The surface that this nanobody covered on its target, a DsrE family protein from Actinomycetota, spanned several strands, a neighbouring helix and adjoining loops. The starting design reached it mainly through CDR3, with help from the framework. Every structure and binding effect described here, however believable, was computed and not measured.

Target sequence: MVVRRIVFVLNRAGTSESTATALELIERLLAGGHRVSVFAHDDAVTLSAGDGESARIVASLLRRGVHGAALDWVVERPAADALGVADRQAPGVIPGDHADLWAFIRHADVVLTPDGGA

Starting nanobody: QVQLQESGGGLVQAGGSLRLSCAASGGTVSDYAMGWFRQAPGKEREFVAASRWSGSITYYADSVRGRFTISRDNAKNTVYLEMNSLKPEDTAVYYCAAENSNYPGRMYPSFVDFWGQGTQVTVSS

Predicted starting complex, target first:
């Protein structure tokens, strides 16, 4: 099996159809043994915050396989601060910036932007 | 494949010190970025320290900067984490990590190619 590294750049909240599709695809890629890195910015910083369904999904995905951890989830720090969710992020979420995004892209086999731009 | 075995964990009082070791076999530590992560019960796995470019550059989480030091002994094929001024919040299982990728900055869990089994560190107040 060839393990791939897939990067998702997400910019929309959990009510978006494209975001729901992205979360499902992430789950399937992880189940397939692939590595996934997520960079969330704009409204997408809310996906991993609080008590909502999307945050529970993100937390569940981050807990998969302690020694086989296959998911990174980075939220852009200024956006998370601006939306008041920086302190409400699921365990394992990394507060970060574009340096984390460039590290992800530099090592990616595929970069996906499901909602390409608002 | 590279195998990593941590040792040196234990119980220590706050303000104390410990030195963790990570012995590698099946590979040479100088060929990898090496690092440490930790995980406390009920909490997220947390990056602690990384040693890149055979130890030429090191990176630390803000919570441990100035207190912890990552180092290598290539002759012993071993990586160390020296932990000083320990606090109760440093209580966790500490994991050694090896990564093929070479880039500046912290390690990410999904980039780690080989993990150790972990060693328990408990800091009492």
């Amino acid at each position: 099996m060839v393990v791939r590294r897939i990067v998702f750049v997400l910019n929309r909240a959990g009510t978006s159809e494209s975001t729901a599709t992205a979360l499902e695809l992430i789950e399937r890629l992880l189940a397939g043994g692939h590595r996934v890195s997520v960079f969330a910015h704009d409204d997408a910083v809310t996906l991993s915050a609080g008590d909502g369904e999307s945050a529970r999904i993100v937390a569940s995905l981050l807990r998969r396989g302690v020694h086989g951890a296959a998911l990174d989830w980075v939220v852009e720090r200024p956006a998370a601060d601006a939306l008041g969710v920086a302190d409400r992020q699921a365990p394992g979420v990394i507060p970060g910036d574009h340096a984390d995004l460039w590290a992800f892209i530099r090592h990616a086999d595929v970069v996906l932007t499901p909602d390409g731009g608002a | 494949q590279v195998q990593l075995q941590e040792s040196g964990g234990g119980l220590v009082q706050a303000g104390g010190s410990l030195r963790l070791s990570c012995a590698a076999s099946g590979g040479t530590v100088s060929d990898y970025a090496m690092g440490w992560f930790r995980q406390a019960p009920g909490k997220e796995r947390e990056f602690v320290a990384a040693s890149r470019w055979s130890g030429s550059i090191t990176y630390y989480a803000d919570s441990v900067r100035g207190r912890f030091t990552i180092s290598r002994d290539n002759a012993k094929n071993t990586v160390y984490l020296e932990m000083n001024s320990l606090k109760p919040e440093d209580t966790a299982v500490y994991y050694c990590a090896a990564e093929n990728s070479n880039y500046p900055g912290r390690m990410y869990p999904s980039f780690v190619d080989f993990w150790g089994q972990g060693t328990q560190v408990t800091v009492s107040s």

Numbering runs sequentially along each chain, not by an antibody scheme. Each variant was made by mutating the incumbent, the best nanobody so far, and was compared with it.

The complex bearing the CDR3 mutations Tyr108→Ala/Phe111→Leu/Asp113→Glu was predicted to be far looser than the starting one. No reliable pose emerged. Tyr108 had lain against target Asp72, Asp100, Ala103 and Phe104, and Phe111 against target Arg5, Phe104 and His107, while Asp113 grazed target Arg35. Removing both rings probably cost much packing, though no mutation was tested separately.

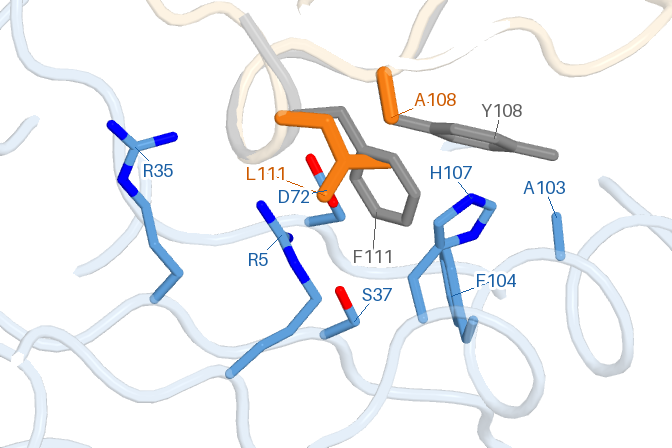
Phe111→Leu and Tyr108→Ala are overlaid on the earlier pose, with old side chains gray, new ones orange and target residues, including Asp72 and Phe104, blue. Throughout, dashed lines are the polar contacts of just the one model drawn; the text goes by what most predictions agree on, which may be fewer bonds.

Asn102→Ser/Tyr108→Phe/Phe111→Leu, also in CDR3, appeared to improve predicted binding, and the variant became the incumbent. Phe108 lacked tyrosine's hydrogen bond to target Asp100 but reached target Val74 and Ile94, suitable company for a nonpolar ring. Leu111 kept target Phe104 and His107, and position 102 still only brushed target Arg106. Elsewhere, framework Gln39 gained hydrogen bonds to the target backbone at Arg63 and Arg64, while binder Ser110 lost its bonds to target Arg5. The credit belonged to the set.

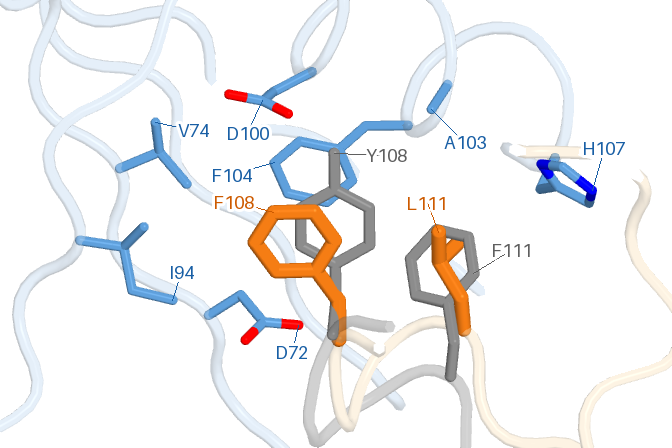
Tyr108→Phe and Phe111→Leu are shown with target Val74, Ile94, Phe104 and His107.

With Val112→Trp/Asp113→Ser in CDR3, the nanobody was expected to bind far less avidly. It could not be placed with confidence. Both original residues had hydrogen-bonded to target Arg35 through their backbones, and Asp113 had formed a salt bridge with target Arg5. Lost charge or added bulk could have been responsible.

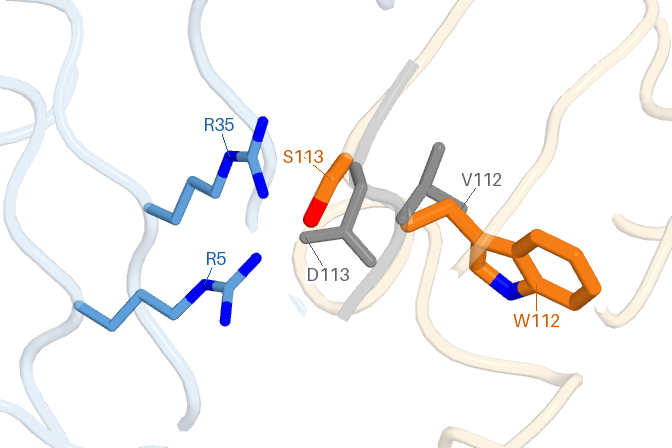
Val112→Trp/Asp113→Ser is overlaid on the earlier pose beside target Arg5 and Arg35.

Consider Val29→Phe/Ile57→Pro, in CDR1 and CDR2 respectively. The pair helped predicted binding and was carried forward. Neither position touched the target steadily, before or after. Binder Asp113 gained a salt bridge with target Arg35 and Phe108 lost target Val74, but the contacts did not clearly explain the gain.

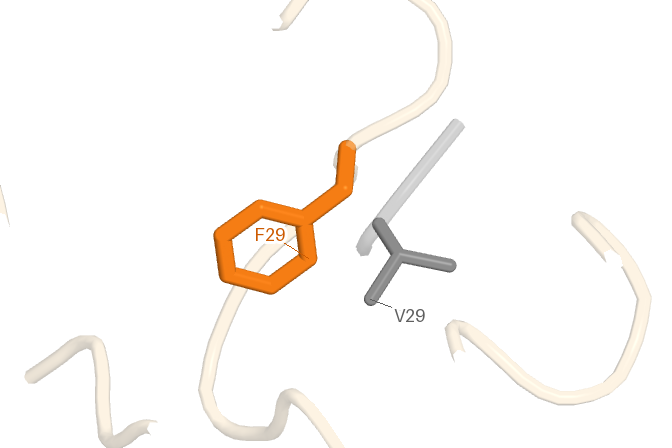
Val29→Phe is shown with no target residue close enough to draw.

The complex bearing Ser110→Asn in CDR3 was modelled as far looser than the incumbent's. Serine had hydrogen-bonded to Ser37 and Asp72 on the target's strands, whereas asparagine yielded no dependable pose. This lone mutation suggested a site that fitted a short hydroxyl better than a longer amide.

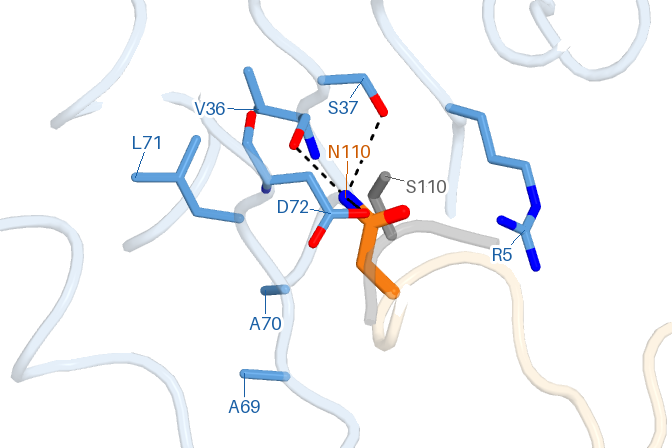
Ser110→Asn is shown with target Ser37 and Asp72.

Ser110→Asn/Leu111→Met/Val112→Pro appeared to impair predicted binding severely. No convincing complex formed. Asparagine had already done as much alone, obscuring any effect of methionine near target Phe104 and His107, or of proline, which lacks a backbone amide hydrogen, near target Arg35.

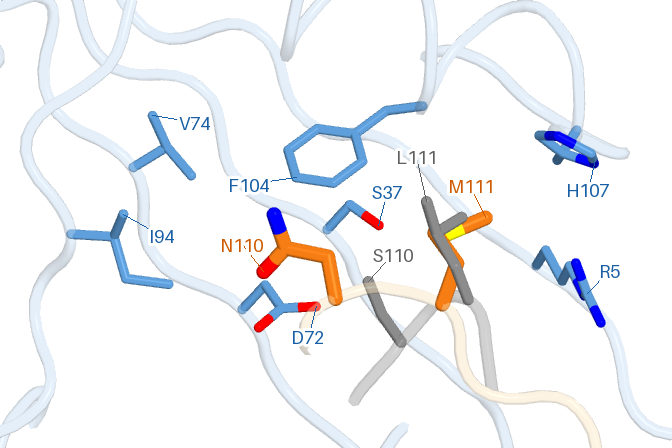
Ser110→Asn and Leu111→Met are overlaid on the earlier pose near target Ser37, Asp72 and Phe104.

With Phe108→Trp/Leu111→Tyr, the nanobody was predicted to bind much less avidly. Its placement became uncertain. Both original side chains had rested on target Phe104, so enlarging them together may have crowded a shared patch.

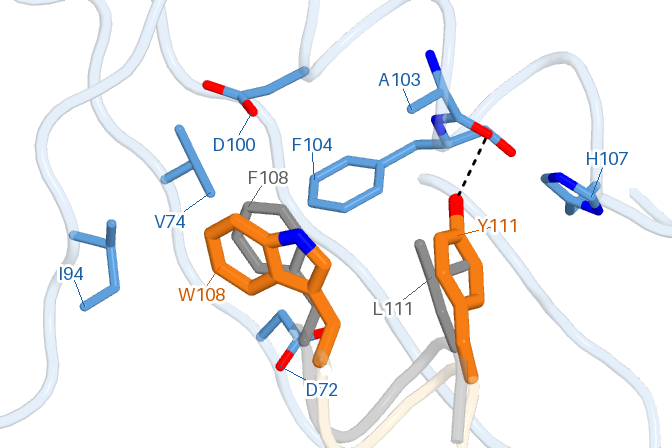
Phe108→Trp/Leu111→Tyr is shown with target Ile94, Phe104 and His107.

Next came Pro109→Arg in CDR3. It hurt predicted binding badly and left no trustworthy pose. Proline had sat against target Asp72. Although an acidic neighbour might seem to invite arginine, the long side chain probably did not fit so close to the strand.

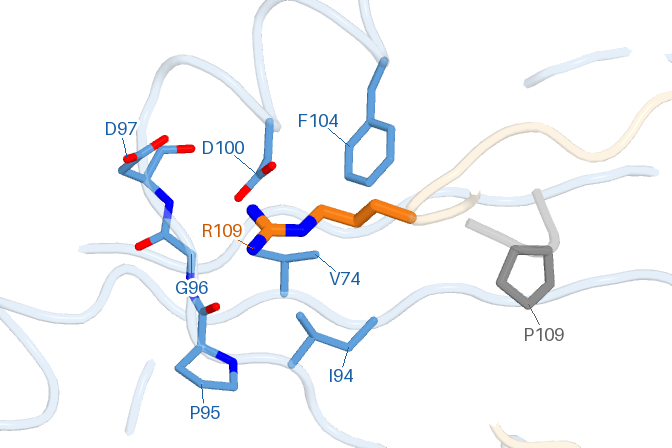
Pro109→Arg is overlaid on the earlier pose near target Ile94, Asp97 and Asp100.

The complex bearing the CDR3 pair Tyr103→Phe/Leu111→Phe was computed to be far looser. Its geometry was unresolved. Tyr103 had covered Ala99, Asp100 and Ala103 on the target helix and hydrogen-bonded to that aspartate, which phenylalanine's side chain cannot do. Restoring the ring at 111, beside target Phe104 and His107, may also have contributed.

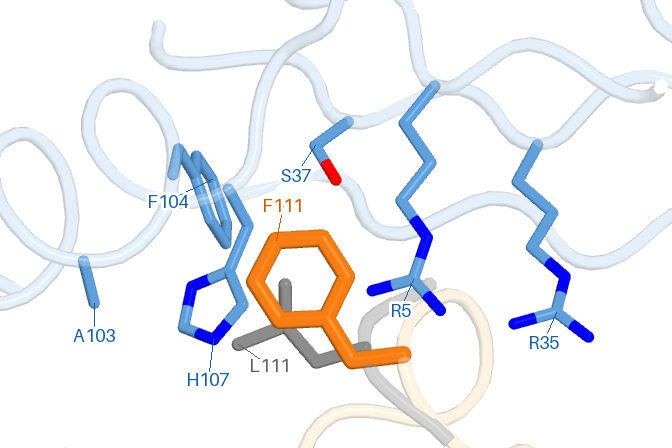
Leu111→Phe is shown with target Arg5, Phe104 and His107.

Pro109→Ala appeared to improve modelled binding and joined the incumbent. Where proline had merely leaned on target Asp72, alanine made a backbone hydrogen bond to it. Replacing proline frees a backbone amide to act as a donor, which plausibly outweighed losses elsewhere, including the salt bridge from binder Asp113 to target Arg35.

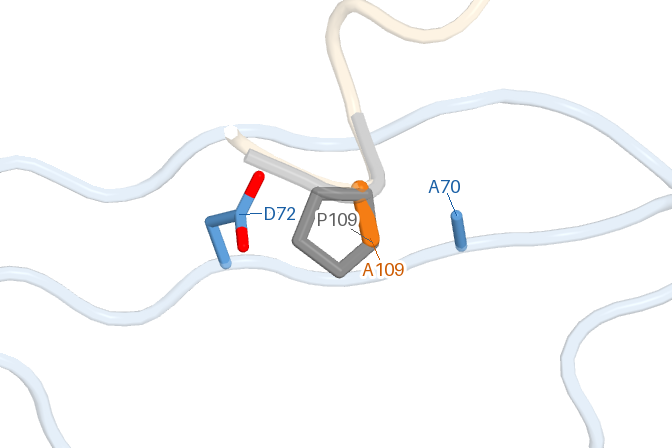
Pro109→Ala is shown with target Ala70 and Asp72.

With Tyr103→Arg/Ser110→Arg, the nanobody was expected to bind far less avidly. No credible arrangement was found. Tyr103 had hydrogen-bonded to target Asp100, and Ser110 to target Ser37 and Asp72. Complementary charge apparently could not replace their fit.

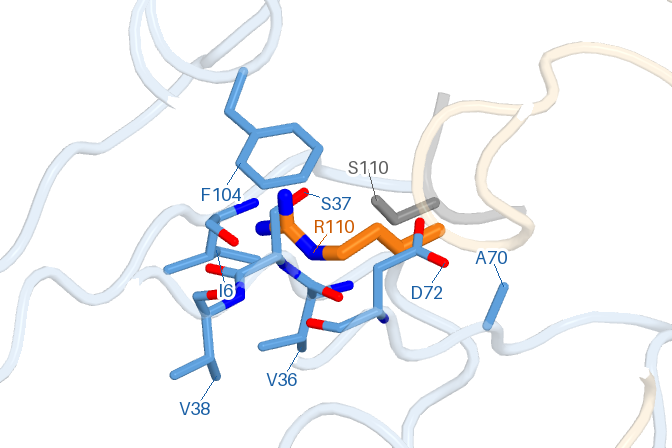
Ser110→Arg is overlaid on the earlier pose beside target Ser37 and Asp72.

Take Phe108→Arg/Ala109→Pro/Ser110→Gly. It greatly weakened predicted binding, leaving the pose in doubt. The variant removed a ring that had met target Ile94 and Phe104, along with a backbone amide and a hydroxyl facing target Asp72. Earlier incumbents had docked with proline, so that reversion alone seemed an unlikely explanation.

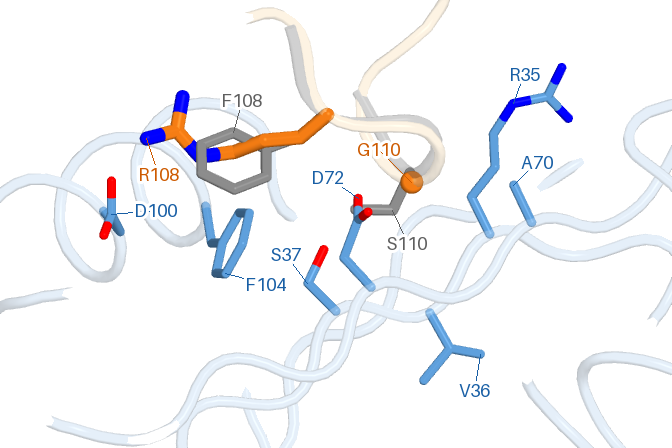
Phe108→Arg and Ser110→Gly are overlaid on the earlier pose near target Ser37, Asp72 and Phe104.

The complex bearing Ser110→Lys/Val112→Ala was predicted to be much looser. It had no well-defined structure. Alanine could in principle have kept valine's backbone bond to target Arg35, so suspicion fell more on lysine, a poor match for serine's place at target Ser37 and Asp72.

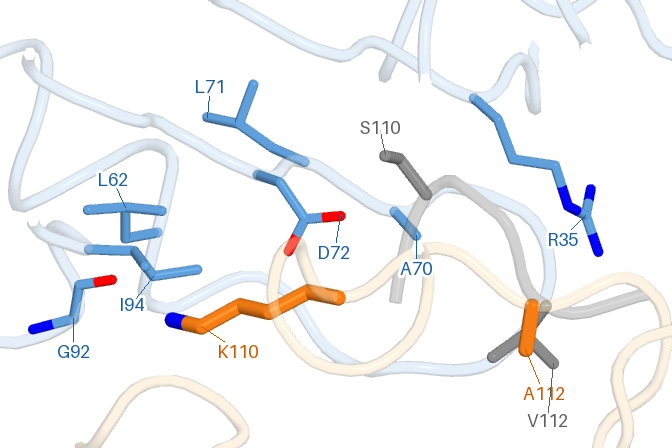
Ser110→Lys/Val112→Ala is overlaid on the earlier pose near target Arg35 and Asp72.

Asn100→Ser in CDR3 appeared to have essentially no effect on predicted binding and was not kept. Asparagine had only skimmed target His107, and serine made no lasting contact, although binder Ser101 now settled against that histidine. This peripheral position seemed to have little to lose.

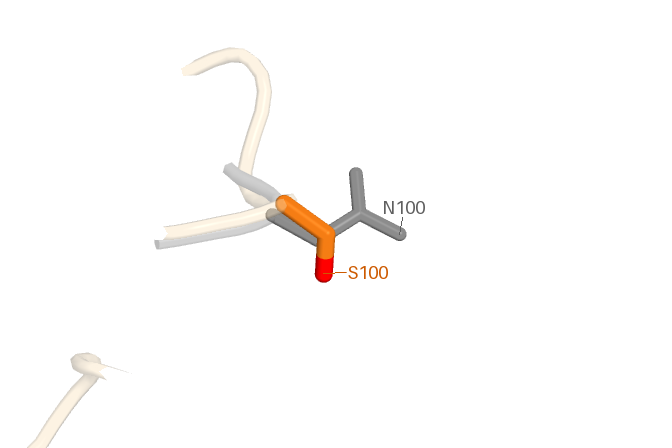
Asn100→Ser is shown with no target residue near enough to include.

With Ser101→Glu/Ala109→Pro/Leu111→Phe in CDR3, the nanobody was modelled as binding far less avidly. Glu101 lost serine's faint contact with target His107, Pro109 gave up the backbone bond to target Asp72, and Phe111 added target Arg5 to its packing partners. The lost bond was a plausible contributor, since the opposite change alone had helped.

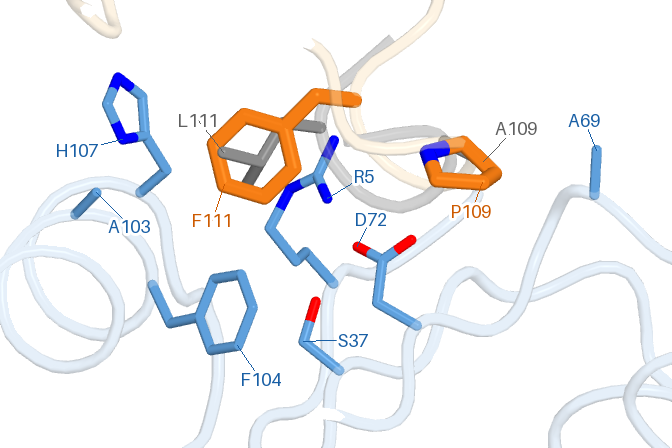
Leu111→Phe and Ala109→Pro are shown with target Arg5, Asp72, Phe104 and His107.

Now consider Arg106→Asn in the binder's CDR3. It hurt predicted binding severely, and no secure pose remained. Arginine had lain against target Ile94, perhaps using the nonpolar stretch of its long side chain, a reach that asparagine lacks.

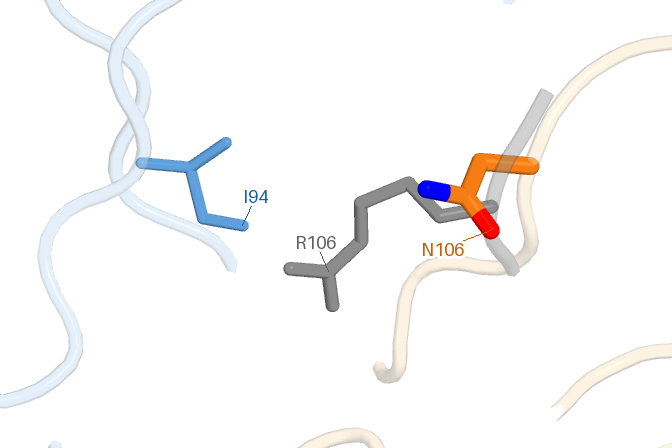
Arg106→Asn is overlaid on the earlier pose beside target Ile94.

The complex bearing Leu111→Ser was computed to be far looser. The nanobody no longer docked convincingly. Leucine had covered target Phe104 and His107, and a small polar side chain presumably could not pack against those rings.

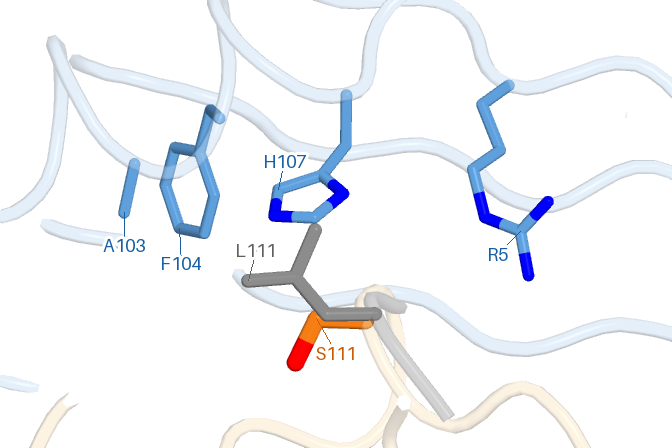
Leu111→Ser is overlaid on the earlier pose beside target Phe104 and His107.

Phe108→Ala/Ala109→Arg appeared to impair predicted binding greatly. New contacts could not be assigned reliably. The variant stripped the ring from target Ile94 and Phe104 and put arginine at the position bonded to target Asp72, where it had already fared poorly. Either change might have sufficed.

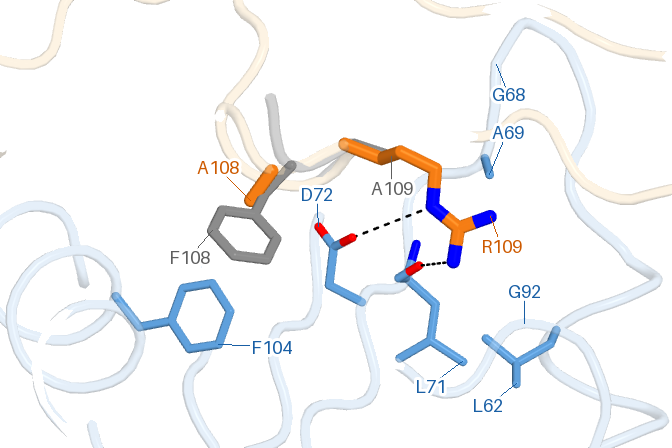
Phe108→Ala/Ala109→Arg is shown with target Leu71, Asp72 and Phe104.

The best design overall carried Val29→Phe/Ile57→Pro/Asn102→Ser/Tyr108→Phe/Pro109→Ala/Phe111→Leu. It was predicted to bind far better than the starting nanobody, with a confidently modelled interface.

Final nanobody: QVQLQESGGGLVQAGGSLRLSCAASGGTFSDYAMGWFRQAPGKEREFVAASRWSGSPTYYADSVRGRFTISRDNAKNTVYLEMNSLKPEDTAVYYCAAENSSYPGRMFASLVDFWGQGTQVTVSS

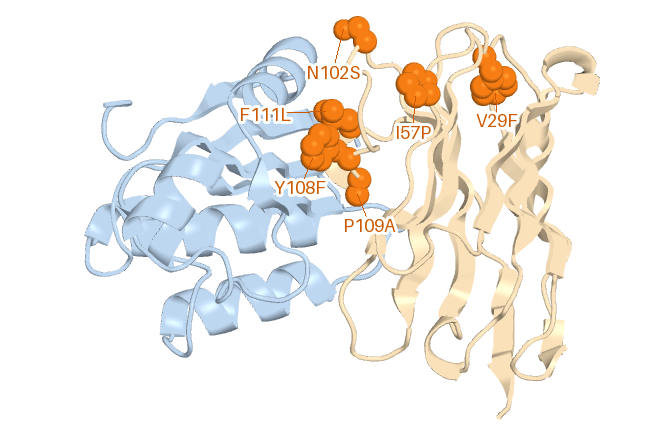
The whole final complex is shown with the target pale blue, the binder pale orange and the side chains that differ from the start as orange spheres.

The predictions favored a binder whose CDR3 residues 108 to 113 fitted closely against the target's strands and helix. That meant phenylalanine at 108 against target Ile94 and Phe104, a small residue with a free backbone amide at 109 for target Asp72, serine at 110 for target Ser37 and Asp72, and a medium hydrophobe, leucine, at 111 against target Phe104 and His107. The backbone of Val112 held target Arg35, and acidic Asp113 paired with target Arg5.

Around this core, binder Tyr103 hydrogen-bonded to target Asp100, binder Ser102 to target Arg106, and the binder's own Arg106 rested on target Ile94. Framework Gln39, Glu44, Arg45, Tyr95, Trp115 and Gly116 engaged the target in and around its loops. Phe29 and Pro57 were favored as a pair, for unclear reasons. The predictions argued against longer side chains at 110, arginine or proline at 109, serine at 111 and asparagine at 106. On the weaker evidence of combined mutations, they also discouraged removing or enlarging the ring at 108 and replacing Tyr103, Val112 or Asp113.